# Mutating an antibody Fv against a Roadblock/LAMTOR2 protein

A lone tryptophan, set in a strand beside a helix and an acidic tail, marks this site on a Roadblock/LAMTOR2 domain-containing protein from Nitrosopumilales. The structures and the changes in binding described here were all computed, and none was checked by experiment.

Target sequence: MSDSNYDKVKHLVEVEDDILAVFTVALGRENHMENLSIAKNAKITENFVDNIFAKLQGNFRNMKEELERDNILGRLKWTINETERIRTLIIYEKDRAVFVLIKSTTSLSDTVDNILGYYYESEDPPKDLFRI

Starting Fv: VH: EVQLLESGGGLVQPGGSLRLSCAASGFTLKVGRMMWVRQAPGKGLEWVSGIYLVTGGIVYADSVKGRFTISRDNSKNTLYLQMNSLRAEDTAVYYCAYRKYLYFPNSVRDIWGQGTMVTVSS VL: DIQMTQSPSTLSASVGDRVTITCRASQSISSYLAWYQQKPGKAPKLLIYKASSLQSGVPSRFSGSGSGTEFTLTISSLQPDDFATYYCQQEYSGYTFGQGTKVEIK

Co-folded model of the target and the binder:
Amino acid sequence: MSDSNYDKVKHLVEVEDDILAVFTVALGRENHMENLSIAKNAKITENFVDNIFAKLQGNFRNMKEELERDNILGRLKWTINETERIRTLIIYEKDRAVFVLIKSTTSLSDTVDNILGYYYESEDPPKDLFRI
Amino acid sequence: EVQLLESGGGLVQPGGSLRLSCAASGFTLKVGRMMWVRQAPGKGLEWVSGIYLVTGGIVYADSVKGRFTISRDNSKNTLYLQMNSLRAEDTAVYYCAYRKYLYFPNSVRDIWGQGTMVTVSS
Amino acid sequence: DIQMTQSPSTLSASVGDRVTITCRASQSISSYLAWYQQKPGKAPKLLIYKASSLQSGVPSRFSGSGSGTEFTLTISSLQPDDFATYYCQQEYSGYTFGQGTKVEIK
């Protein structure tokens, strides 16, 4: 099995026990969930995930557009929303966003570090980031 | 407090089999990657096998393909190396190693065991 | 398997010397190269990952450079603690090591 062909998103739901679901959304044209994975022990339905996405779908594209406007800040990498029961981590790829729904029951920093560490493992650390 | 402990080494005849264990403590084998690395007495390091913990992807060095099998048991937080059809040239100290990328503060965790000796001799 | 060729095999140096060890891959490995230090009877210790990133706790006199097929580990001013064997390791496809470079007291 070759390192060059694995799909990180396919296995992302397995990175932490607190992850409830993972899905992707194409940034181009549609507010449509793709590649939905629900954790085996999450005890939630696809309809539950749809309802959460419906609450989020109006804002995440606008945030990306505004933060990236004029290329002052560079590319948006990720955001997180913390509510009492659900954390929503959004990781932005060129053509899609990856949504990770997480229970808000354990350490935010440890959980997010494991997810982002897994996701970004192959990328170099940012250097000279503030050479504007 | 975070450790890897190898066990299962010993003396075995050519053609024999041996199973090595690598028990992790102080952390969970869930994210990151692990490998087996061996070192013959007085020689350099030689990579043997590796596993990506999230995906379950496995790779073997050409010298051990078909003879060695890497596996894990998540309930025991332990990595295994099943070694079959052993040869004299497999004589070495066998290390297990763990690598995890830490996003905060953008660094790596790199942990090695102390090694277990395997001697293949008639 | 990707072959990694280190040079030199043995290097004699004095405290304070600048030491350079090179590593060549049989094919491009991008920047997926690590450098390890090993002392007799001990497990290897990671010095550099991703070709040029210094591992936490490693002194800044160690640096790495290169990409593609050619890589260099540099010790800017050799210290007594640095007499050891050094290995490069590719992490692009599998995890093959170079043959090692023993740095000895002159």
């Amino acid at each position: 099995m070759s390192d060059s062909n694995y799909d990180k998103v396919k296995h992302l739901v397995e990175v932490e026990d607190d992850i409830l679901a993972v899905f992707t959304v194409a940034l181009g044209r549609e507010n449509h969930m793709e590649n939905l994975s629900i954790a085996k022990n999450a005890k939630i339905t696809e309809n539950f995930v749809d309802n959460i996405f419906a609450k989020l779908q109006g804002n995440f594209r606008n945030m990306k557009e505004e933060l990236e406007r004029d290329n002052i800040l560079g590319r948006l990498k990720w955001t997180i929303n913390e509510t009492e029961r659900i954390r929503t981590l959004i990781i932005y790829e060129k053509d899609r966003a990856v949504f990770v729904l997480i229970k808000s029951t354990t350490s935010l920093s440890d959980t997010v570090d494991n997810i982002l560490g897994y996701y970004y493992e192959s990328e170099d650390p940012p250097k000279d980031l503030f050479r504007i | 407090e975070v450790q890897l402990l190898e066990s299962g080494g010993g003396l075995v005849q050519p053609g024999g089999s041996l199973r090595l264990s690598c028990a992790a403590s102080g952390f969970t084998l869930k994210v990151g990657r692990m490998m087996w690395v061996r070192q013959a007495p007085g020689k350099g390091l030689e990579w043997v096998s590796g596993i990506y913990l999230v995906t379950g992807g496995i790779v073997y060095a050409d010298s051990v393909k078909g003879r060695f099998t890497i596996s894990r048991d998540n309930s025991k937080n332990t990595l295994y190396l099943q070694m079959n059809s052993l040869r004299a040239e497999d004589t070495a100290v066998y290390y297990c190693a763990y690598r995890k990328y830490l996003y905060f503060p953008n660094s790596v965790r790199d942990i090695w065991g102390q090694g277990t000796m395997v001697t293949v001799s008639s | 398997d990707i072959q990694m060729t280190q040079s030199p095999s043995t290097l004699s140096a004095s405290v304070g010397d600048r030491v350079t060890i090179t590593c060549r891959a049989s094919q491009s490995i991008s920047s997926y190269l690590a450098w390890y230090q090993q002392k007799p009877g001990k497990a290897p210790k990671l010095l550099i990952y991703k070709a040029s990133s210094l591992q936490s706790g490693v002194p800044s006199r160690f640096s790495g450079s290169g990409s593609g097929t050619e890589f260099t580990l540099t010790i800017s001013s050799l210290q007594p603690d640095d007499f050891a064997t050094y290995y490069c390791q590719q992490e692009y496809s599998g995890y093959t090591f170079g043959q090692g470079t023993k740095v000895e007291i002159k």

Numbering runs sequentially along each chain. Antibody residues are labelled heavy or light, and unlabelled residues belong to the target.

In the starting model, heavy Y103 in CDR-H3 hydrogen-bonded to that tryptophan, W78, and lay against D113, L116 and Y120. Heavy F104 sat beside it, and both used their backbones to bond to D113. Heavy V31, V54 and T55 covered the patch formed by H11, V15 and Y118, while heavy K30 paired with D17. Each variant was built on the working design, the best up to that point, and compared with it.

## Heavy G57K and light S30G

Heavy G57K with light S30G left predicted binding about the same. The new CDR-H2 lysine reached D3 as the Fv repositioned, while light position 30 stayed out of contact. An exposed salt bridge near a terminus may be worth little. Neither mutation was kept.

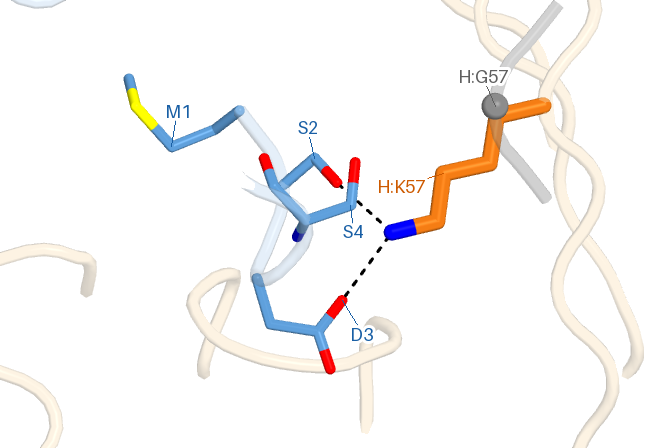
Heavy G57K near target M1, S2, D3 and S4, with the old side chain gray, the new one orange and the target blue. Dashes in these pictures mark polar contacts in a single prediction; a bond that most other predictions lack is treated as absent in the text.

## Heavy R99Y and N106D

The CDR-H3 pair heavy R99Y and N106D was predicted neither to stabilize nor to destabilize the complex. Neither original residue had a steady contact; the tyrosine only grazed E121, and the aspartate found no partner. The starting design stayed.

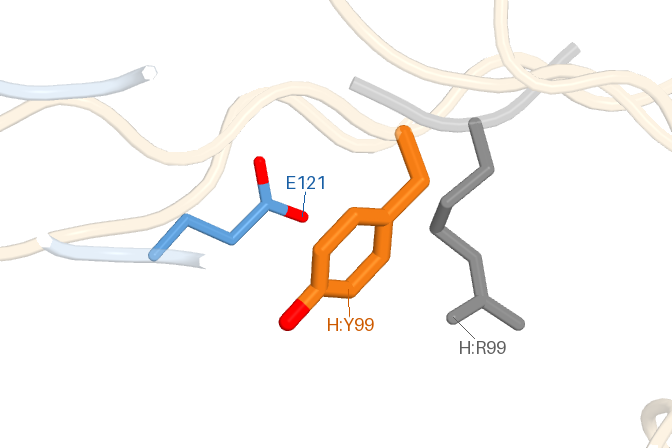
Heavy R99Y with target E121.

## Heavy V54I and R99Y

Combining heavy V54I with R99Y gave a comparable predicted binder. The longer CDR-H2 side chain kept V15 and Y118 but traded H11 for E14, and the tyrosine made no lasting contact. Both were set aside.

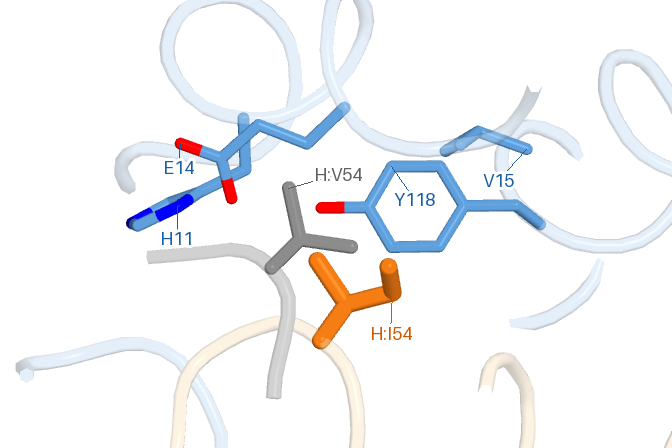
Heavy V54I with target H11, E14, V15 and Y118.

## Heavy T55Y and Y103L

Heavy T55Y with Y103L made a far poorer predicted binder and was dropped. It could not be placed reliably on the target, so its contacts are unknown. Leucine lacks the ring and hydroxyl that had engaged W78, but a bulky tyrosine next to H11 could also have contributed.

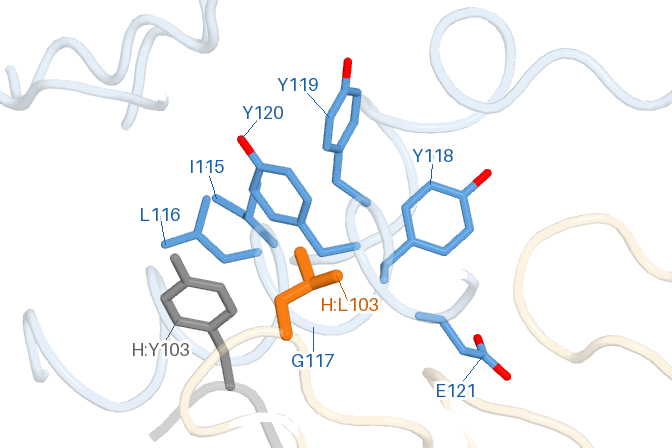
Heavy Y103L, overlaid on the earlier design's pose, with target residues I115 to E121.

## Heavy V54I and L102R, light S93F

Together, heavy V54I, heavy L102R and light S93F were predicted to stabilize the complex. Where leucine had only brushed D113, heavy R102 formed salt bridges with D110 and D113 and a hydrogen bond with N114, a natural fit for an acidic helix face. Light F93 in CDR-L3 reached the hydrophobic L129, and heavy I54 added E14. The Fv resettled, pairing heavy R33 with E123 while heavy K100 left N114 and heavy F104 left W78. The credit cannot be divided, and all three mutations entered the working design.

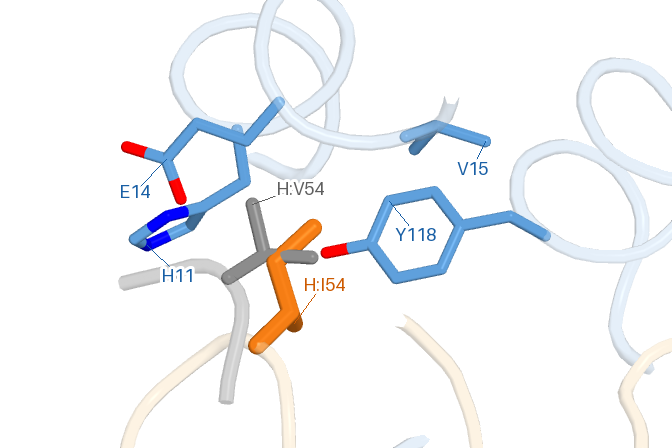
Heavy V54I with target H11, E14, V15 and Y118.

## Heavy Y101N and R102K, light Y92E

The variant with heavy Y101N, heavy R102K and light Y92E was a much poorer predicted binder. Asparagine kept E121 but lost the ring's contacts with G117 and Y118, and lysine held only D113. Light E92 gained a salt bridge and a backbone hydrogen bond with K127, apparently too little compensation. None was retained.

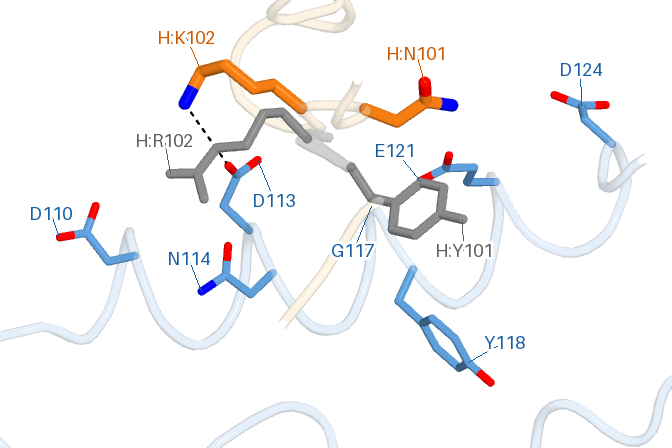
Heavy Y101N and R102K with target D110, D113, N114, G117, Y118 and E121.

## Heavy R102K and F104D

Heavy R102K with F104D was predicted to destabilize the complex and was discarded. The lysine gave up the arginine's salt bridges for a backbone bond to E121, although heavy K100 picked up D113. Heavy D104 preserved the backbone bond to D113 but lost V112, and a carboxylate beside D113 was probably unwelcome.

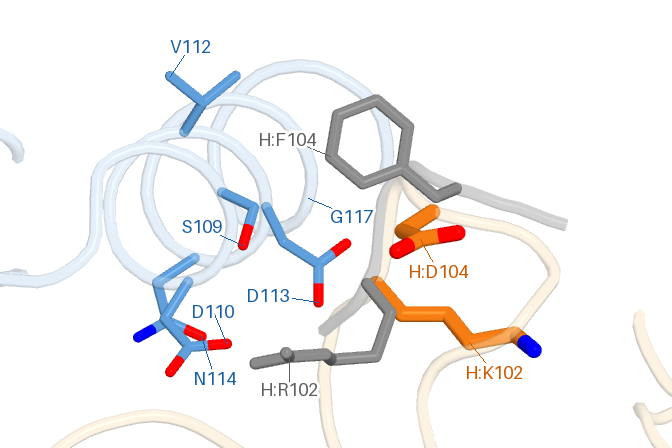
Heavy R102K and F104D with target D110, V112, D113 and N114.

## Heavy V31I and I54K

Predicted stability fell sharply with heavy V31I and I54K. Heavy I31, in CDR-H1, added Y118 to its contact with V15. Heavy K54 paired with E14 but abandoned V15 and Y118, suggesting that nonpolar cover matters more here than a charge pair. Heavy R33 also lost E123. The working design stood.

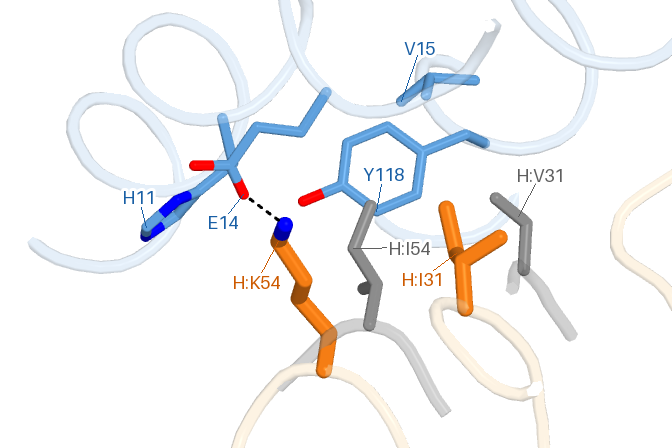
Heavy I54K and V31I with target H11, E14, V15 and Y118.

## Heavy R99K and S107Y

Heavy R99K plus S107Y was a markedly poorer predicted binder and went no further. Heavy position 99 made no contact either way. The serine had hydrogen-bonded to D113, whereas tyrosine found no partner, and the reoriented Fv lost the bond from heavy R102 to N114. The ring may have been too large for this part of CDR-H3.

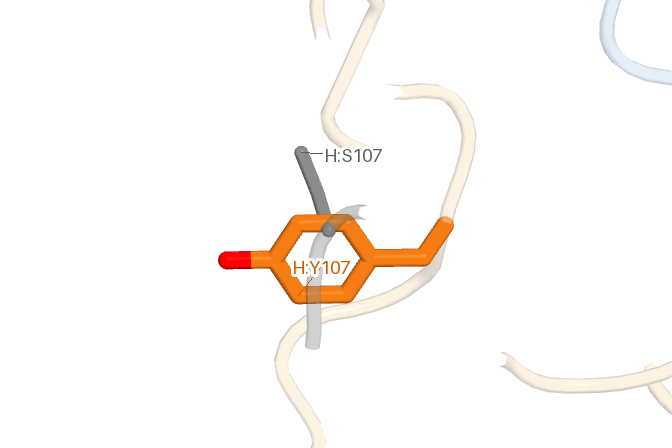
Heavy S107Y, with the old binder overlaid on the new pose and no target residue near enough to draw.

## Heavy R33H and R102N

With heavy R33H and R102N, the Fv became a poorer predicted binder. Histidine hydrogen-bonded to E121 in place of the arginine's salt bridges to E121 and E123, while asparagine merely skimmed D113 and G117. Removing positive charge opposite so many carboxylates is a likely explanation. Both arginines stayed.

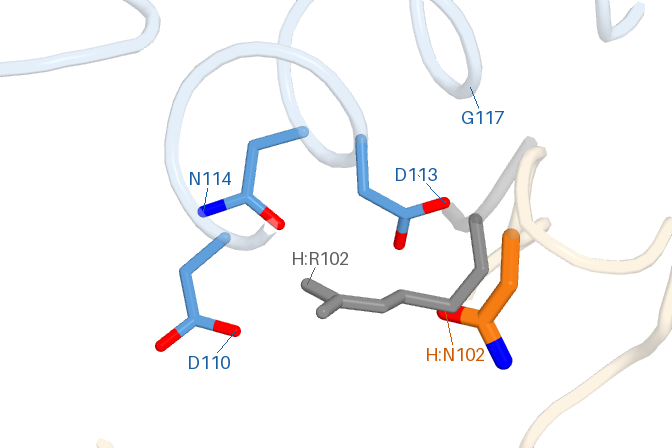
Heavy R102N with target D110, D113, N114 and G117.

## Heavy V108R and light G94P

Heavy V108R with light G94P gave a better predicted binder, and both were carried forward. Neither position touched the target steadily, before or after. Elsewhere, light Y92 met P126 and heavy K100 regained N114, while heavy R102 loosened its hold on the helix. The contacts do not readily explain the gain; proline may have stiffened CDR-L3, or the added charge may have suited the acidic site.

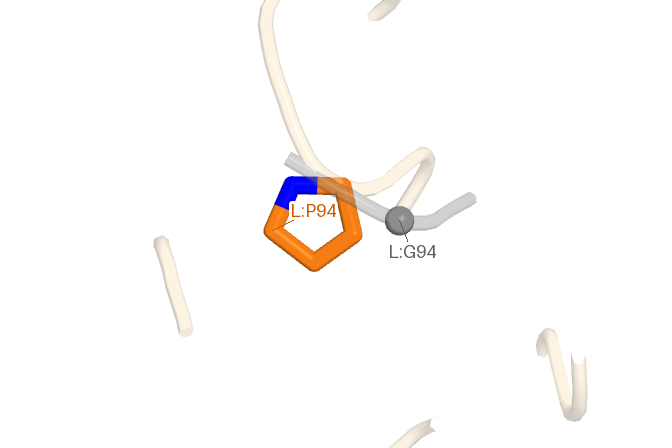
Light G94P, with no target residue near enough to draw.

## Heavy I54V and light F93S

The reversions heavy I54V and light F93S were predicted to destabilize the complex strongly. Valine lost E14 and V15, serine lost L129, and light Y92 parted from P126. Because heavy V54I had earlier shown no benefit alongside R99Y, the phenylalanine may matter more, though the background had changed. The larger residues were retained.

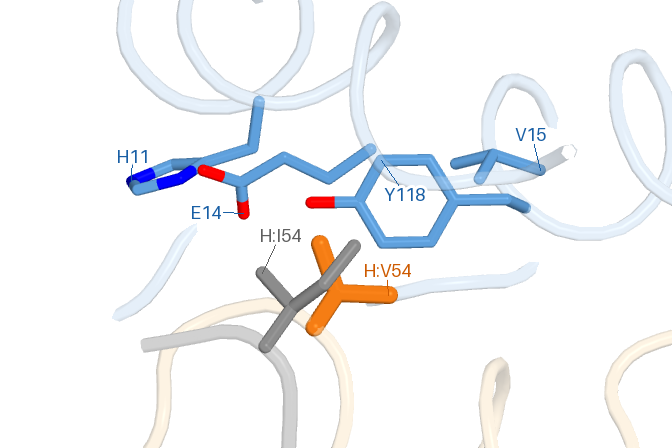
Heavy I54V with target H11, E14, V15 and Y118.

## Heavy R33S, Y52H and Y103L

A far poorer predicted binder came from heavy R33S, Y52H and Y103L. In a new orientation, heavy S33 and H52 reached F130, and the histidine also engaged Y118 and E121. Heavy L103 kept L116 and the backbone bond to D113 but lost W78 and Y120. Both variants containing this leucine fared badly, pointing to the tyrosine as an anchor. Nothing was kept.

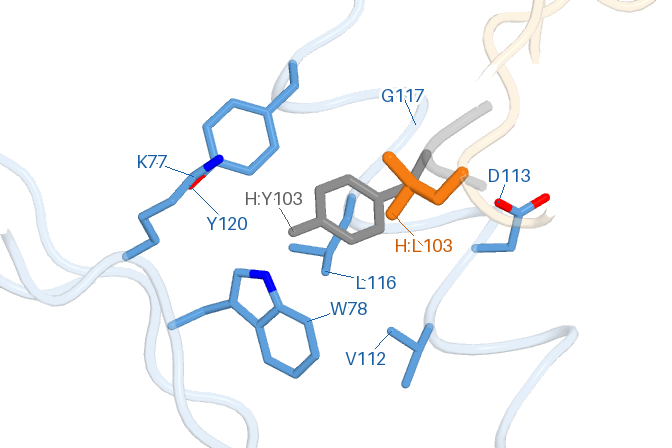
Heavy Y103L with target W78, D113, L116 and Y120.

## Heavy F104Y and S107N

Heavy F104Y with S107N was predicted to destabilize the complex substantially and was rejected. Both new residues still hydrogen-bonded to D113, but the tyrosine lost V112, and light Y92 lost P126. These modest changes explain the large effect only partly; there may be little room for larger polar groups here.

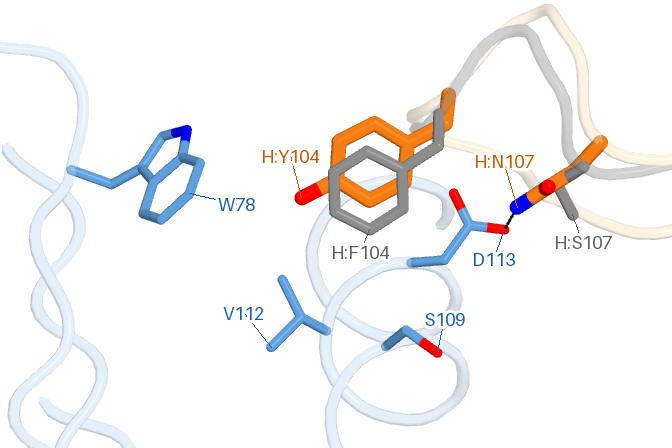
Heavy F104Y and S107N with target W78, S109, V112 and D113.

## Heavy R102L and light F93S

Reverting through heavy R102L and light F93S produced a poorer predicted binder. By now the arginine's steady contact was a backbone bond to E121, which leucine preserved while also touching D113. Serine again lost L129, and the shifted Fv separated heavy K100 from N114. Lost nonpolar contact, lost charge or both could be responsible. The working design was unchanged.

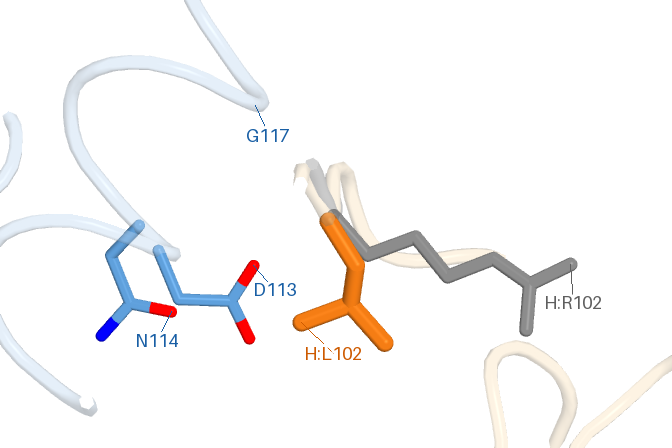
Heavy R102L with target D113, N114 and G117.

## Heavy T55D and light S28T

Heavy T55D with light S28T was predicted to stabilize the complex, and this variant became the working design. Aspartate gave up the threonine's contacts with Y6 and H11, and light position 28 remained out of contact. The benefit was presumably indirect: as the Fv moved, heavy R33 paired with D124, heavy V31 reached Y118 and heavy K30 settled against D17, although heavy I54 left V15.

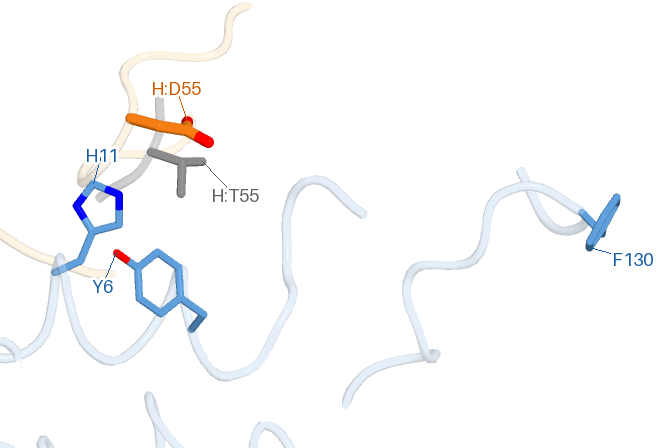
Heavy T55D with target Y6, H11 and F130.

## Heavy R33H and R102H

Heavy R33H and R102H made a much poorer predicted binder. The arginines had formed salt bridges with D124 and E123, respectively. The histidines, shorter and mostly neutral, made only glancing contacts, heavy H33 with D124 and heavy H102 with D113 and G117. Neither was adopted.

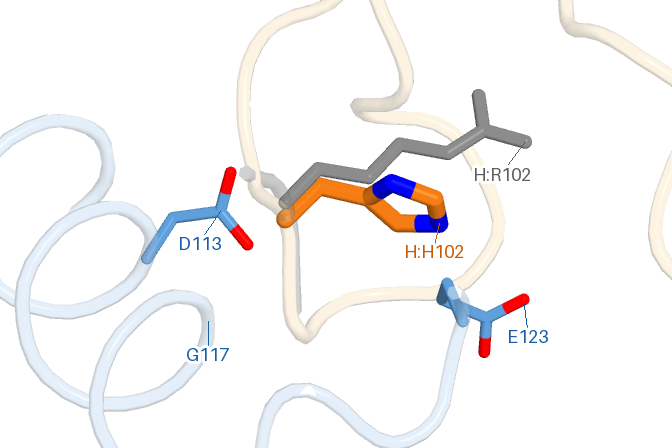
Heavy R102H with target D113, G117 and E123.

## The final design and what the target wants

The best design carried heavy V54I, T55D, L102R and V108R with light S28T, S93F and G94P. It was a far better predicted binder than the start, with a confidently modelled interface.

Final Fv: VH: EVQLLESGGGLVQPGGSLRLSCAASGFTLKVGRMMWVRQAPGKGLEWVSGIYLIDGGIVYADSVKGRFTISRDNSKNTLYLQMNSLRAEDTAVYYCAYRKYRYFPNSRRDIWGQGTMVTVSS VL: DIQMTQSPSTLSASVGDRVTITCRASQTISSYLAWYQQKPGKAPKLLIYKASSLQSGVPSRFSGSGSGTEFTLTISSLQPDDFATYYCQQEYFPYTFGQGTKVEIK

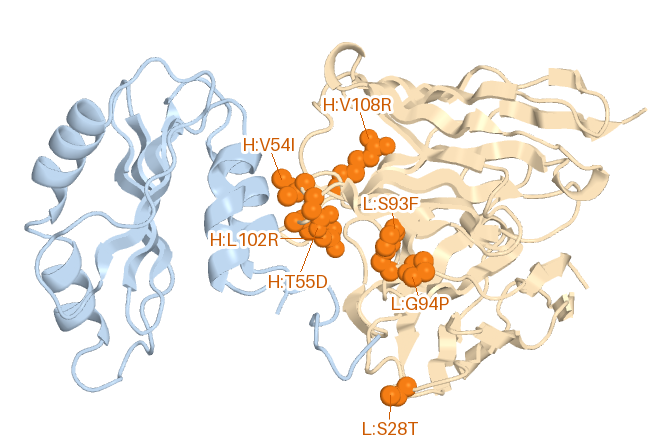
The final complex, with the target pale blue, the Fv pale orange and side chains that differ from the start as orange spheres.

Because mutations always came in groups, each preference is an inference. The predictions favor an aromatic CDR-H3 core: tyrosine at heavy 103 against W78, L116 and Y120, phenylalanine at heavy 104 against V112, and tyrosine at heavy 101 over G117 and Y118. They also favor keeping the backbone bonds to D113, supported by serine at heavy 107 and lysine at heavy 100.

Around that core, they favor long basic side chains facing the acids: lysine at heavy 30 for D17, and arginines at heavy 33 and 102, whose partners varied and ended as D124 and E123. The H11, V15 and Y118 patch appears to suit branched nonpolar residues at heavy 31 and 54. Light Y32, Y49, K50 and Y92 lined the tail from E123 to P126. Light F93 also looks worth keeping, although its L129 contact was absent from the final model.

The predictions argue against replacing the CDR-H3 aromatics, enlarging heavy S107, removing the arginines at heavy 33 and 102, or trading nonpolar cover for an isolated salt bridge.